# Minibinder edits against an EthD domain-containing protein from Halomonas

The target was an EthD domain-containing protein from Halomonas.

Target sequence: MIDILVMYPNRDGMTFDEGYYLNHHIPLAMRLLDDYGLKFIRVAKGAEHDSPFYLVTYMGFETKEVFNKAIDEVGSEIFEDISKFTNVEPLIQVGEPVVNDRMP

Starting minibinder: SDLDRLDDDEVDELRRRLVGFALRIEFKLSLQGTEESRRDIRRVARFRRRLRRAEDRAQLERALASLDELPPEIARQFVNEMLAIIREIIAARQ

All structures and binding changes reported here were predicted by computation, and none was observed experimentally.

## The binder's first helix

In round 1, introducing G20V into the binder sharply lowered its predicted affinity for the target. Binder G20, in the first helix, had only grazed target F79 and E80, and with valine there the complex could not be modelled reliably. The helix probably lay too close to the target to admit a branched side chain. The starting sequence remained the working design, the best so far and the basis for the next edit.

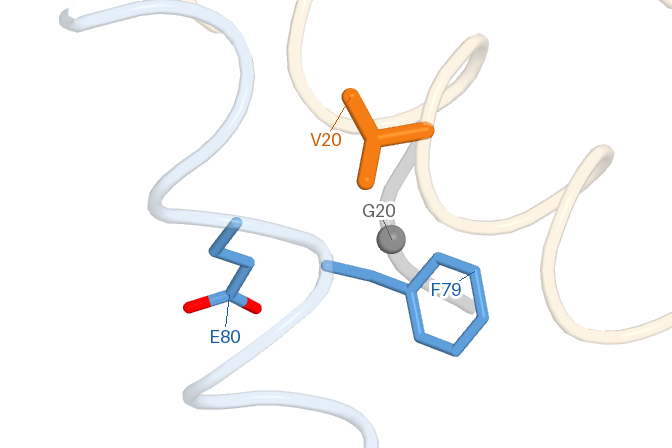
G20V beside target F79 and E80, with the old side chain gray, the new one orange and target residues blue, as in all close-ups. Dashes in these pictures mark polar contacts in a single prediction; a bond that most other predictions lack is treated as absent in the text.

Round 2 combined R16E, R17E and R53Y, and the variant's predicted binding trailed that of the working design. Binder R16 had rested on target S83, while R17 and the second helix's R53 had formed salt bridges with target E80 and E89, respectively. No dependable pose emerged. Losing positive charge opposite these acidic residues was a plausible cause, though the edits could not be separated.

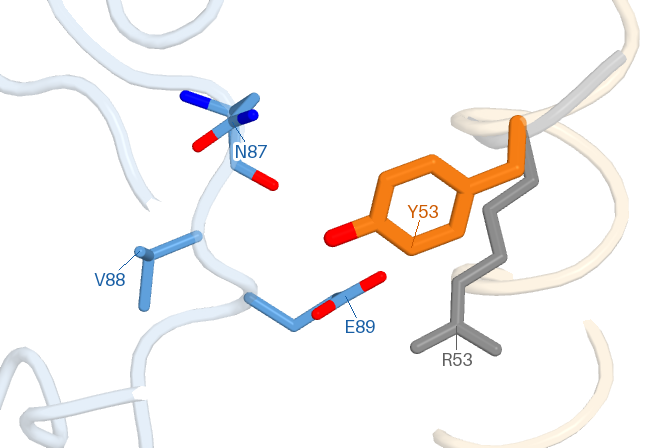
R53Y near target N87, V88 and E89, with the variant laid onto the earlier design's pose.

Round 3 indicated that, if F27L were made, binding would probably be little changed. Binder F27 had occupied a hydrophobic patch formed by target I4, F67, I71, F79, I92 and V94. Leucine kept F67, I71 and F79, while binder R48 exchanged a backbone hydrogen bond to target P90 for a salt bridge with E89. A smaller nonpolar residue seemed adequate, but the edit was not retained.

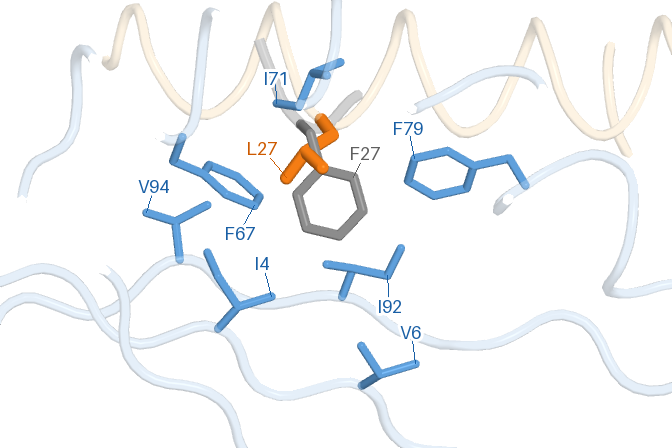
F27L among target I4, V6, F67, I71, F79, I92 and V94.

For F27Y, in round 4, the computed verdict was much worse, and the variant could not be placed on the target with confidence. Tyrosine adds only a hydroxyl to phenylalanine, but that group would presumably have been crowded among the target's nonpolar side chains without a hydrogen-bonding partner.

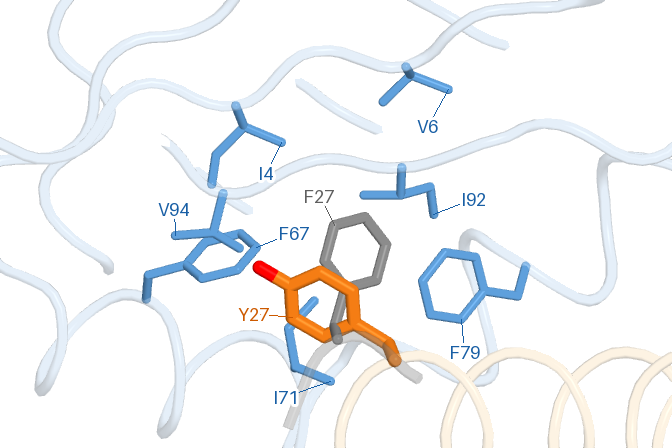
F27Y among target I4, V6, F67, I71, F79, I92 and V94.

From round 5, one would expect the E26W variant to bind about as tightly as the working design. Binder E26 had hardly reached target I92, whereas tryptophan packed against it. Elsewhere the changes were mixed: binder R24 gained a hydrogen bond to the backbone of target D72, for example, while R52 lost one to that of T86. The extra hydrophobic contact brought no net benefit, and E26 stayed.

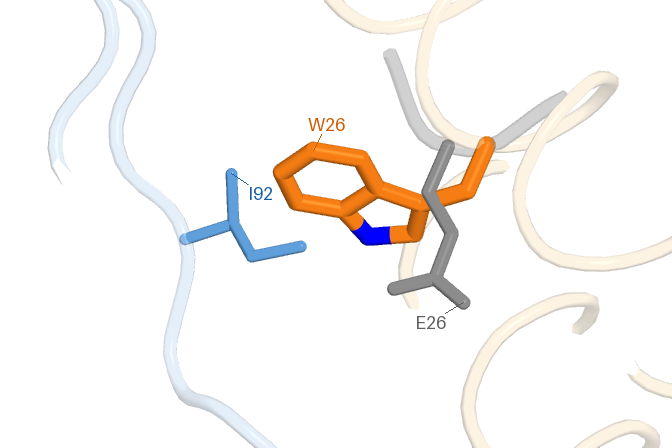
E26W next to target I92.

In round 6, R16T, L23F and L31D were together detrimental to modelled binding. Binder R16 had contacted target S83, L23 had lain against F79 and I92, and L31 against K64, F67 and N68. The variant's position on the target was uncertain. Added bulk at 23 or a charge beside the target's F67 ring could each have been responsible.

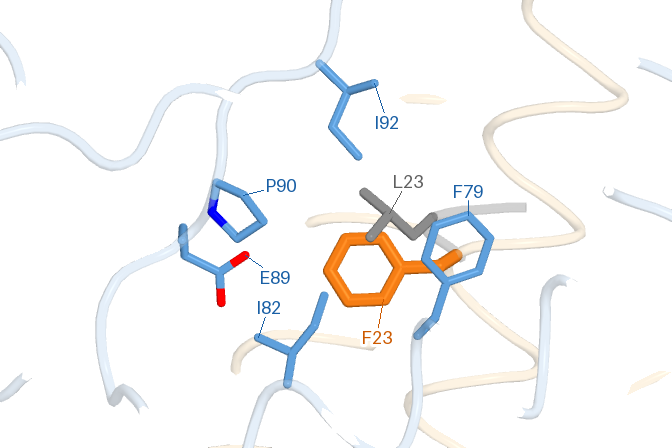
L23F near target F79, I82, E89, P90 and I92.

Introducing R17H, G20R and K28N in round 7 greatly reduced the predicted affinity and left no trustworthy pose. Binder R17 had paired with target E80, while K28 had hydrogen-bonded to N68, packed against I71 and paired with D72. Both replacements were shorter and largely uncharged. Arginine at 20 might also have caused the crowding inferred for valine, but no edit was isolated.

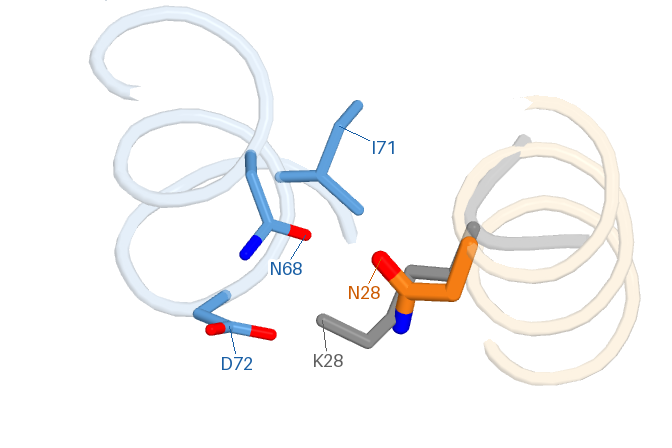
K28N near target N68, I71 and D72, with the variant laid onto the earlier design's pose.

## The surface around target F67, S76 and E80

In round 8, predicted binding by the R24A variant far surpassed that of the working design. Binder R24 had lain against target I71 and F79; alanine contacted S76 and F79, and the pose shifted. Binder F21 now packed against target S76 and E80, and K28 against D72. In exchange, binder F27 lost target I4, S30 lost V94, and K28 gave up its hydrogen bond to N68. Removing a long, charged side chain from a largely nonpolar spot apparently let the helix settle more favorably. This variant became the working design.

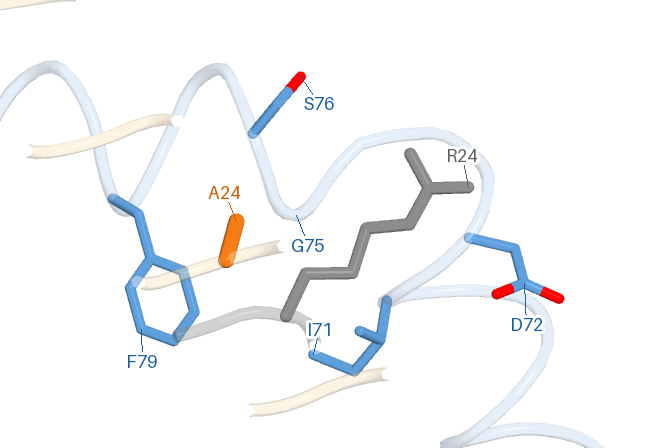
R24A facing target I71, D72, G75, S76 and F79.

According to round 9, binding would probably be severely compromised if E81G were made. Binder E81, in the fourth helix, had packed against target E80 despite their like charges. Glycine made no lasting contact, and binder I85 met E80 instead. Relief of the repulsion might have been expected to help, so the lost packing, or glycine's tendency to destabilize helices, may have mattered more.

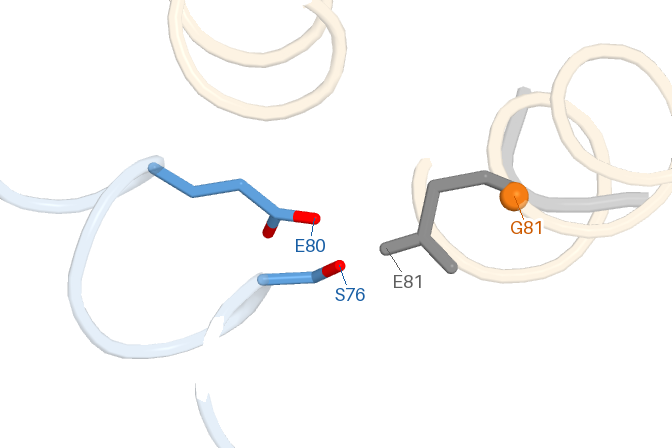
E81G near target S76 and E80.

The prediction for L31I in round 10 was for weaker binding. Binder L31 had packed against target F67, whereas isoleucine leaned on the polar N68. Branching nearer the backbone probably kept this isomer from reaching the aromatic ring, so hydrophobicity alone did not seem sufficient.

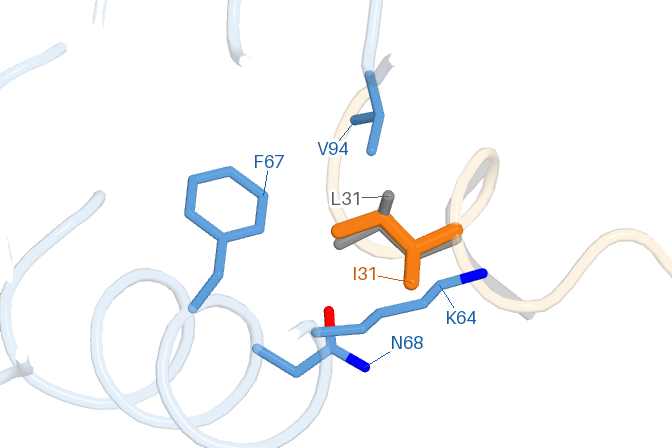
L31I near target K64, F67, N68 and V94.

Round 11 tested L23F alone, and one would expect this variant to bind far more weakly than the working design. Binder L23 had rested on target F79, and with phenylalanine no credible complex was obtained. The rigid ring was probably too large for the space, consistent with round 6, which had included the same edit.

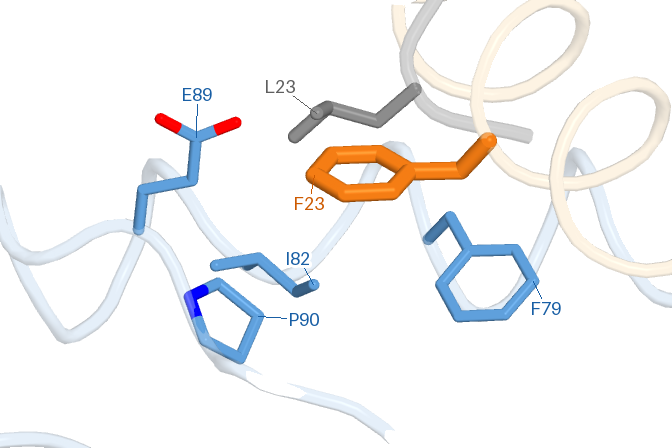
L23F near target F79, I82, E89 and P90.

As far as predicted binding went, the F21L, L31M and E81M combination of round 12 was strongly detrimental. Binder F21 had covered target S76 and E80, and E81 had contacted E80, but both replacements merely brushed S76. Methionine at 31 kept target F67 and added N68. Thinner packing around target E80 offered the more obvious explanation, although the edits were not separated.

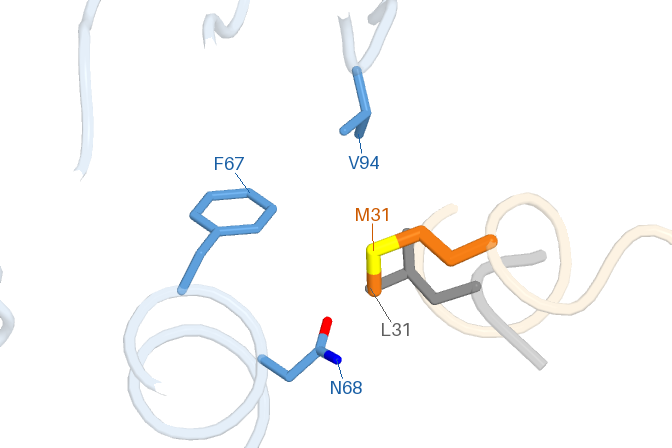
L31M near target F67, N68 and V94.

## The hydrophobic patch and its polar flanks

Introducing R16K in round 13 raised the binder's predicted affinity. Lysine at this first-helix position packed against target S83 just as arginine had, and the only other change was that binder A24 lost contact with target S76. The contacts therefore did not explain the gain. R16K joined R24A in the working design.

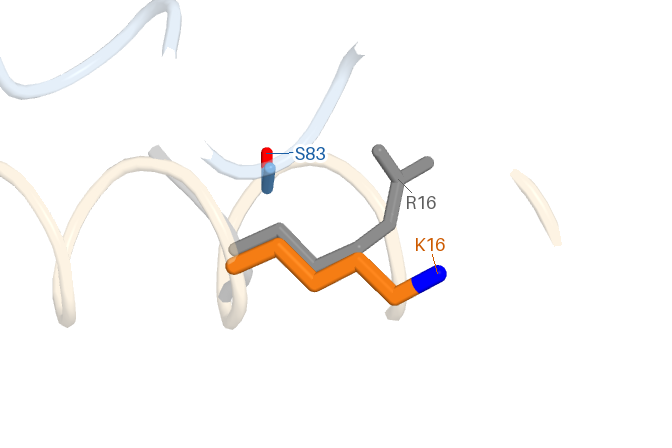
R16K beside target S83.

In round 14, computed binding by the variant carrying F27S, R48H and E81K fell far below that of the working design. Serine at 27 scarcely reached the hydrophobic patch that phenylalanine had filled. Histidine at 48 reduced the salt bridge with target E89 to a hydrogen bond, and binder F21 lost target E80. Lysine at 81 gained a salt bridge with target E80 and a hydrogen bond to S76, but that complementarity did not rescue the combination.

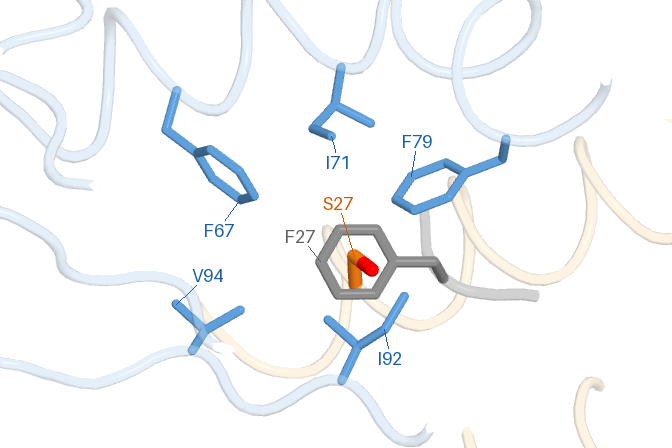
F27S facing target F67, I71, F79, I92 and V94.

Round 15 suggested that R49Q would probably leave binding essentially untouched. Binder R49, in the second helix, had no persistent target contact in the working design, and glutamine only skimmed target E89. The charge here seemed dispensable, and the edit was not adopted in this round.

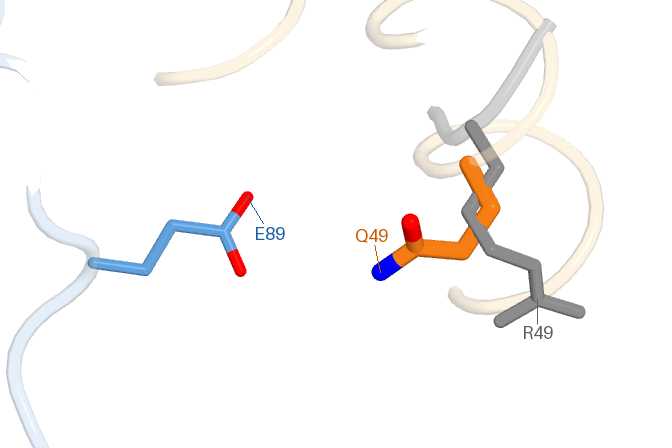
R49Q near target E89.

For R17F, in round 16, the predicted result was much worse. Binder R17 had formed a salt bridge with target E80, which phenylalanine could not reproduce, and no convincing pose was found. This single edit supported the inference that position 17 needed its positive charge, as rounds 2 and 7 had hinted.

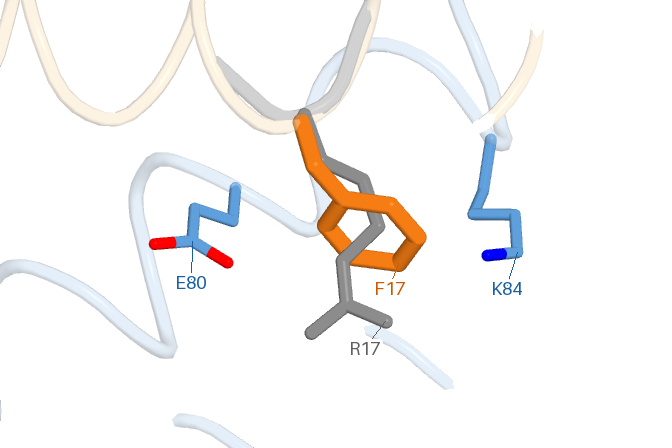
R17F near target E80 and K84, with the variant laid onto the earlier design's pose.

Round 17 brought together F21H, F27A and R48K, a variant one would expect to bind about as tightly as the working design. Histidine at 21 traded packing for a hydrogen bond to target S76, and lysine at 48 preserved the salt bridge with E89. Alanine at 27 only grazed the hydrophobic patch, but binder L23 gained target P90 and I92, and R17 added packing against E80. These gains may have compensated; in any case, a large residue at 27 was not indispensable. None of the edits was kept.

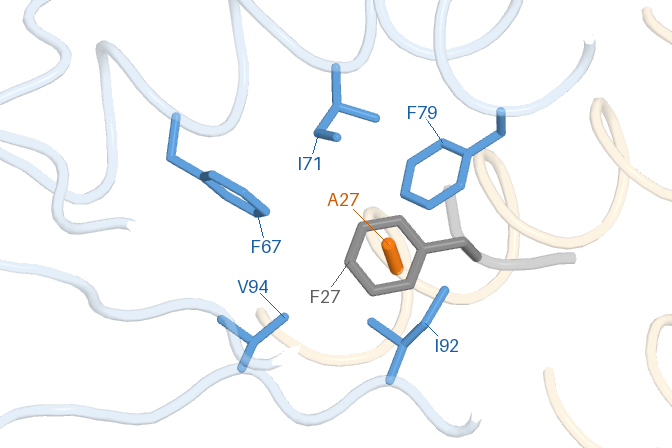
F27A facing target F67, I71, F79, I92 and V94.

In round 18, E13D, R48W and E81L were jointly very detrimental to predicted binding. Shortening binder E13 to aspartate broke its salt bridge with target K84. Tryptophan at 48 lay against target E89 without pairing with its charge, and leucine at 81 hardly met E80. Any of these losses could have contributed.

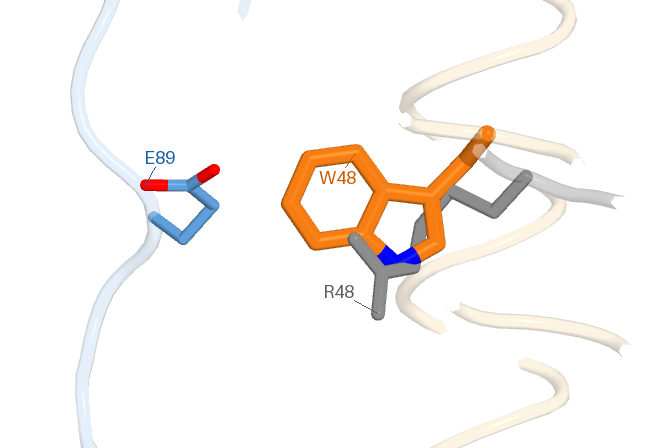
R48W beside target E89.

Introducing S30R, E35D and R49Q in round 19 raised the predicted affinity. None of the original residues had held a steady target contact. Arginine at 30, in the first helix, reached the backbone of I92 in a target strand and formed a hydrogen bond. In the second helix, D35 remained out of contact and Q49 only brushed target E89. Since R49Q alone had been neutral, the new hydrogen bond was the likeliest cause, although S30R was not separated from E35D. All three edits were carried forward.

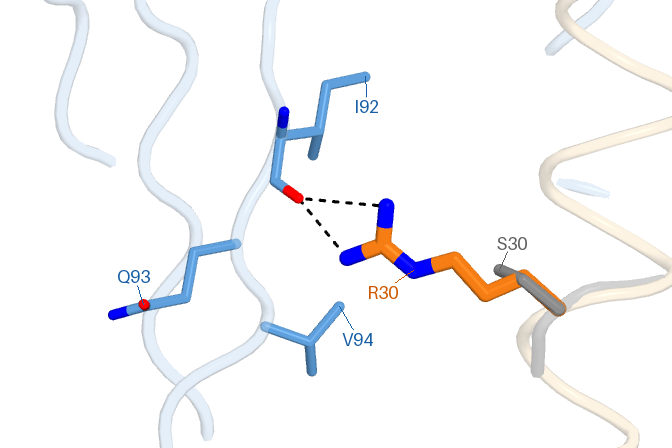
S30R alongside target I92, Q93 and V94.

## The interface as a whole

The best design overall came from round 19 and carried R16K, R24A, S30R, E35D and R49Q. It was predicted to bind far better than the starting design, with a confidently modelled interface.

Final minibinder: SDLDRLDDDEVDELRKRLVGFALAIEFKLRLQGTDESRRDIRRVARFRQRLRRAEDRAQLERALASLDELPPEIARQFVNEMLAIIREIIAARQ

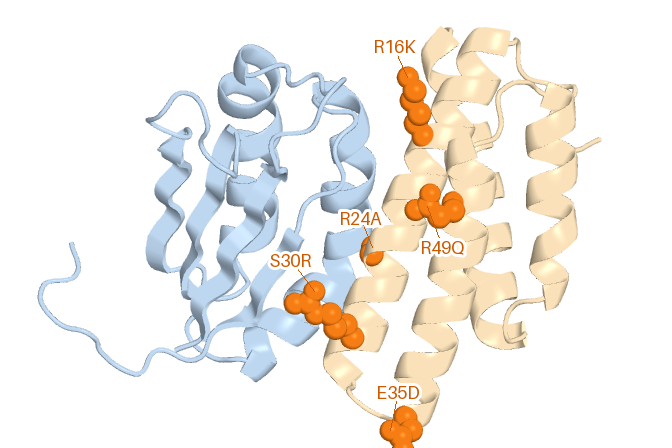
The whole final complex, with the target pale blue, the binder pale orange and the side chains that differ from the start as orange spheres.

The predictions favored a binder whose first helix lay close against the target's hydrophobic patch. Glycine at binder position 20 and alanine at 24 suited the approach to target F79, and R24A gave the largest gain. Leucine was preferred at 23 and 31, against target F79 and F67, respectively. Position 27 accepted phenylalanine or leucine, and even alanine alongside other edits, while F21 covered target S76 and E80 and K28 lay against I71 and D72.

Around this core, the predictions favored long, charged side chains, most clearly binder R17 opposite target E80, with lysine at 16 against S83. Less direct evidence supported binder E13 opposite target K84, arginine or lysine at 48 opposite E89, and arginine at 30 reaching the I92 backbone. Binder E81 was best left in place despite its like-charged neighbor, since every variant that replaced it fared much worse. The changes to avoid were added bulk at 20 or 23, a hydroxyl-bearing residue at 27, isoleucine at 31 and loss of the positive charge at 17.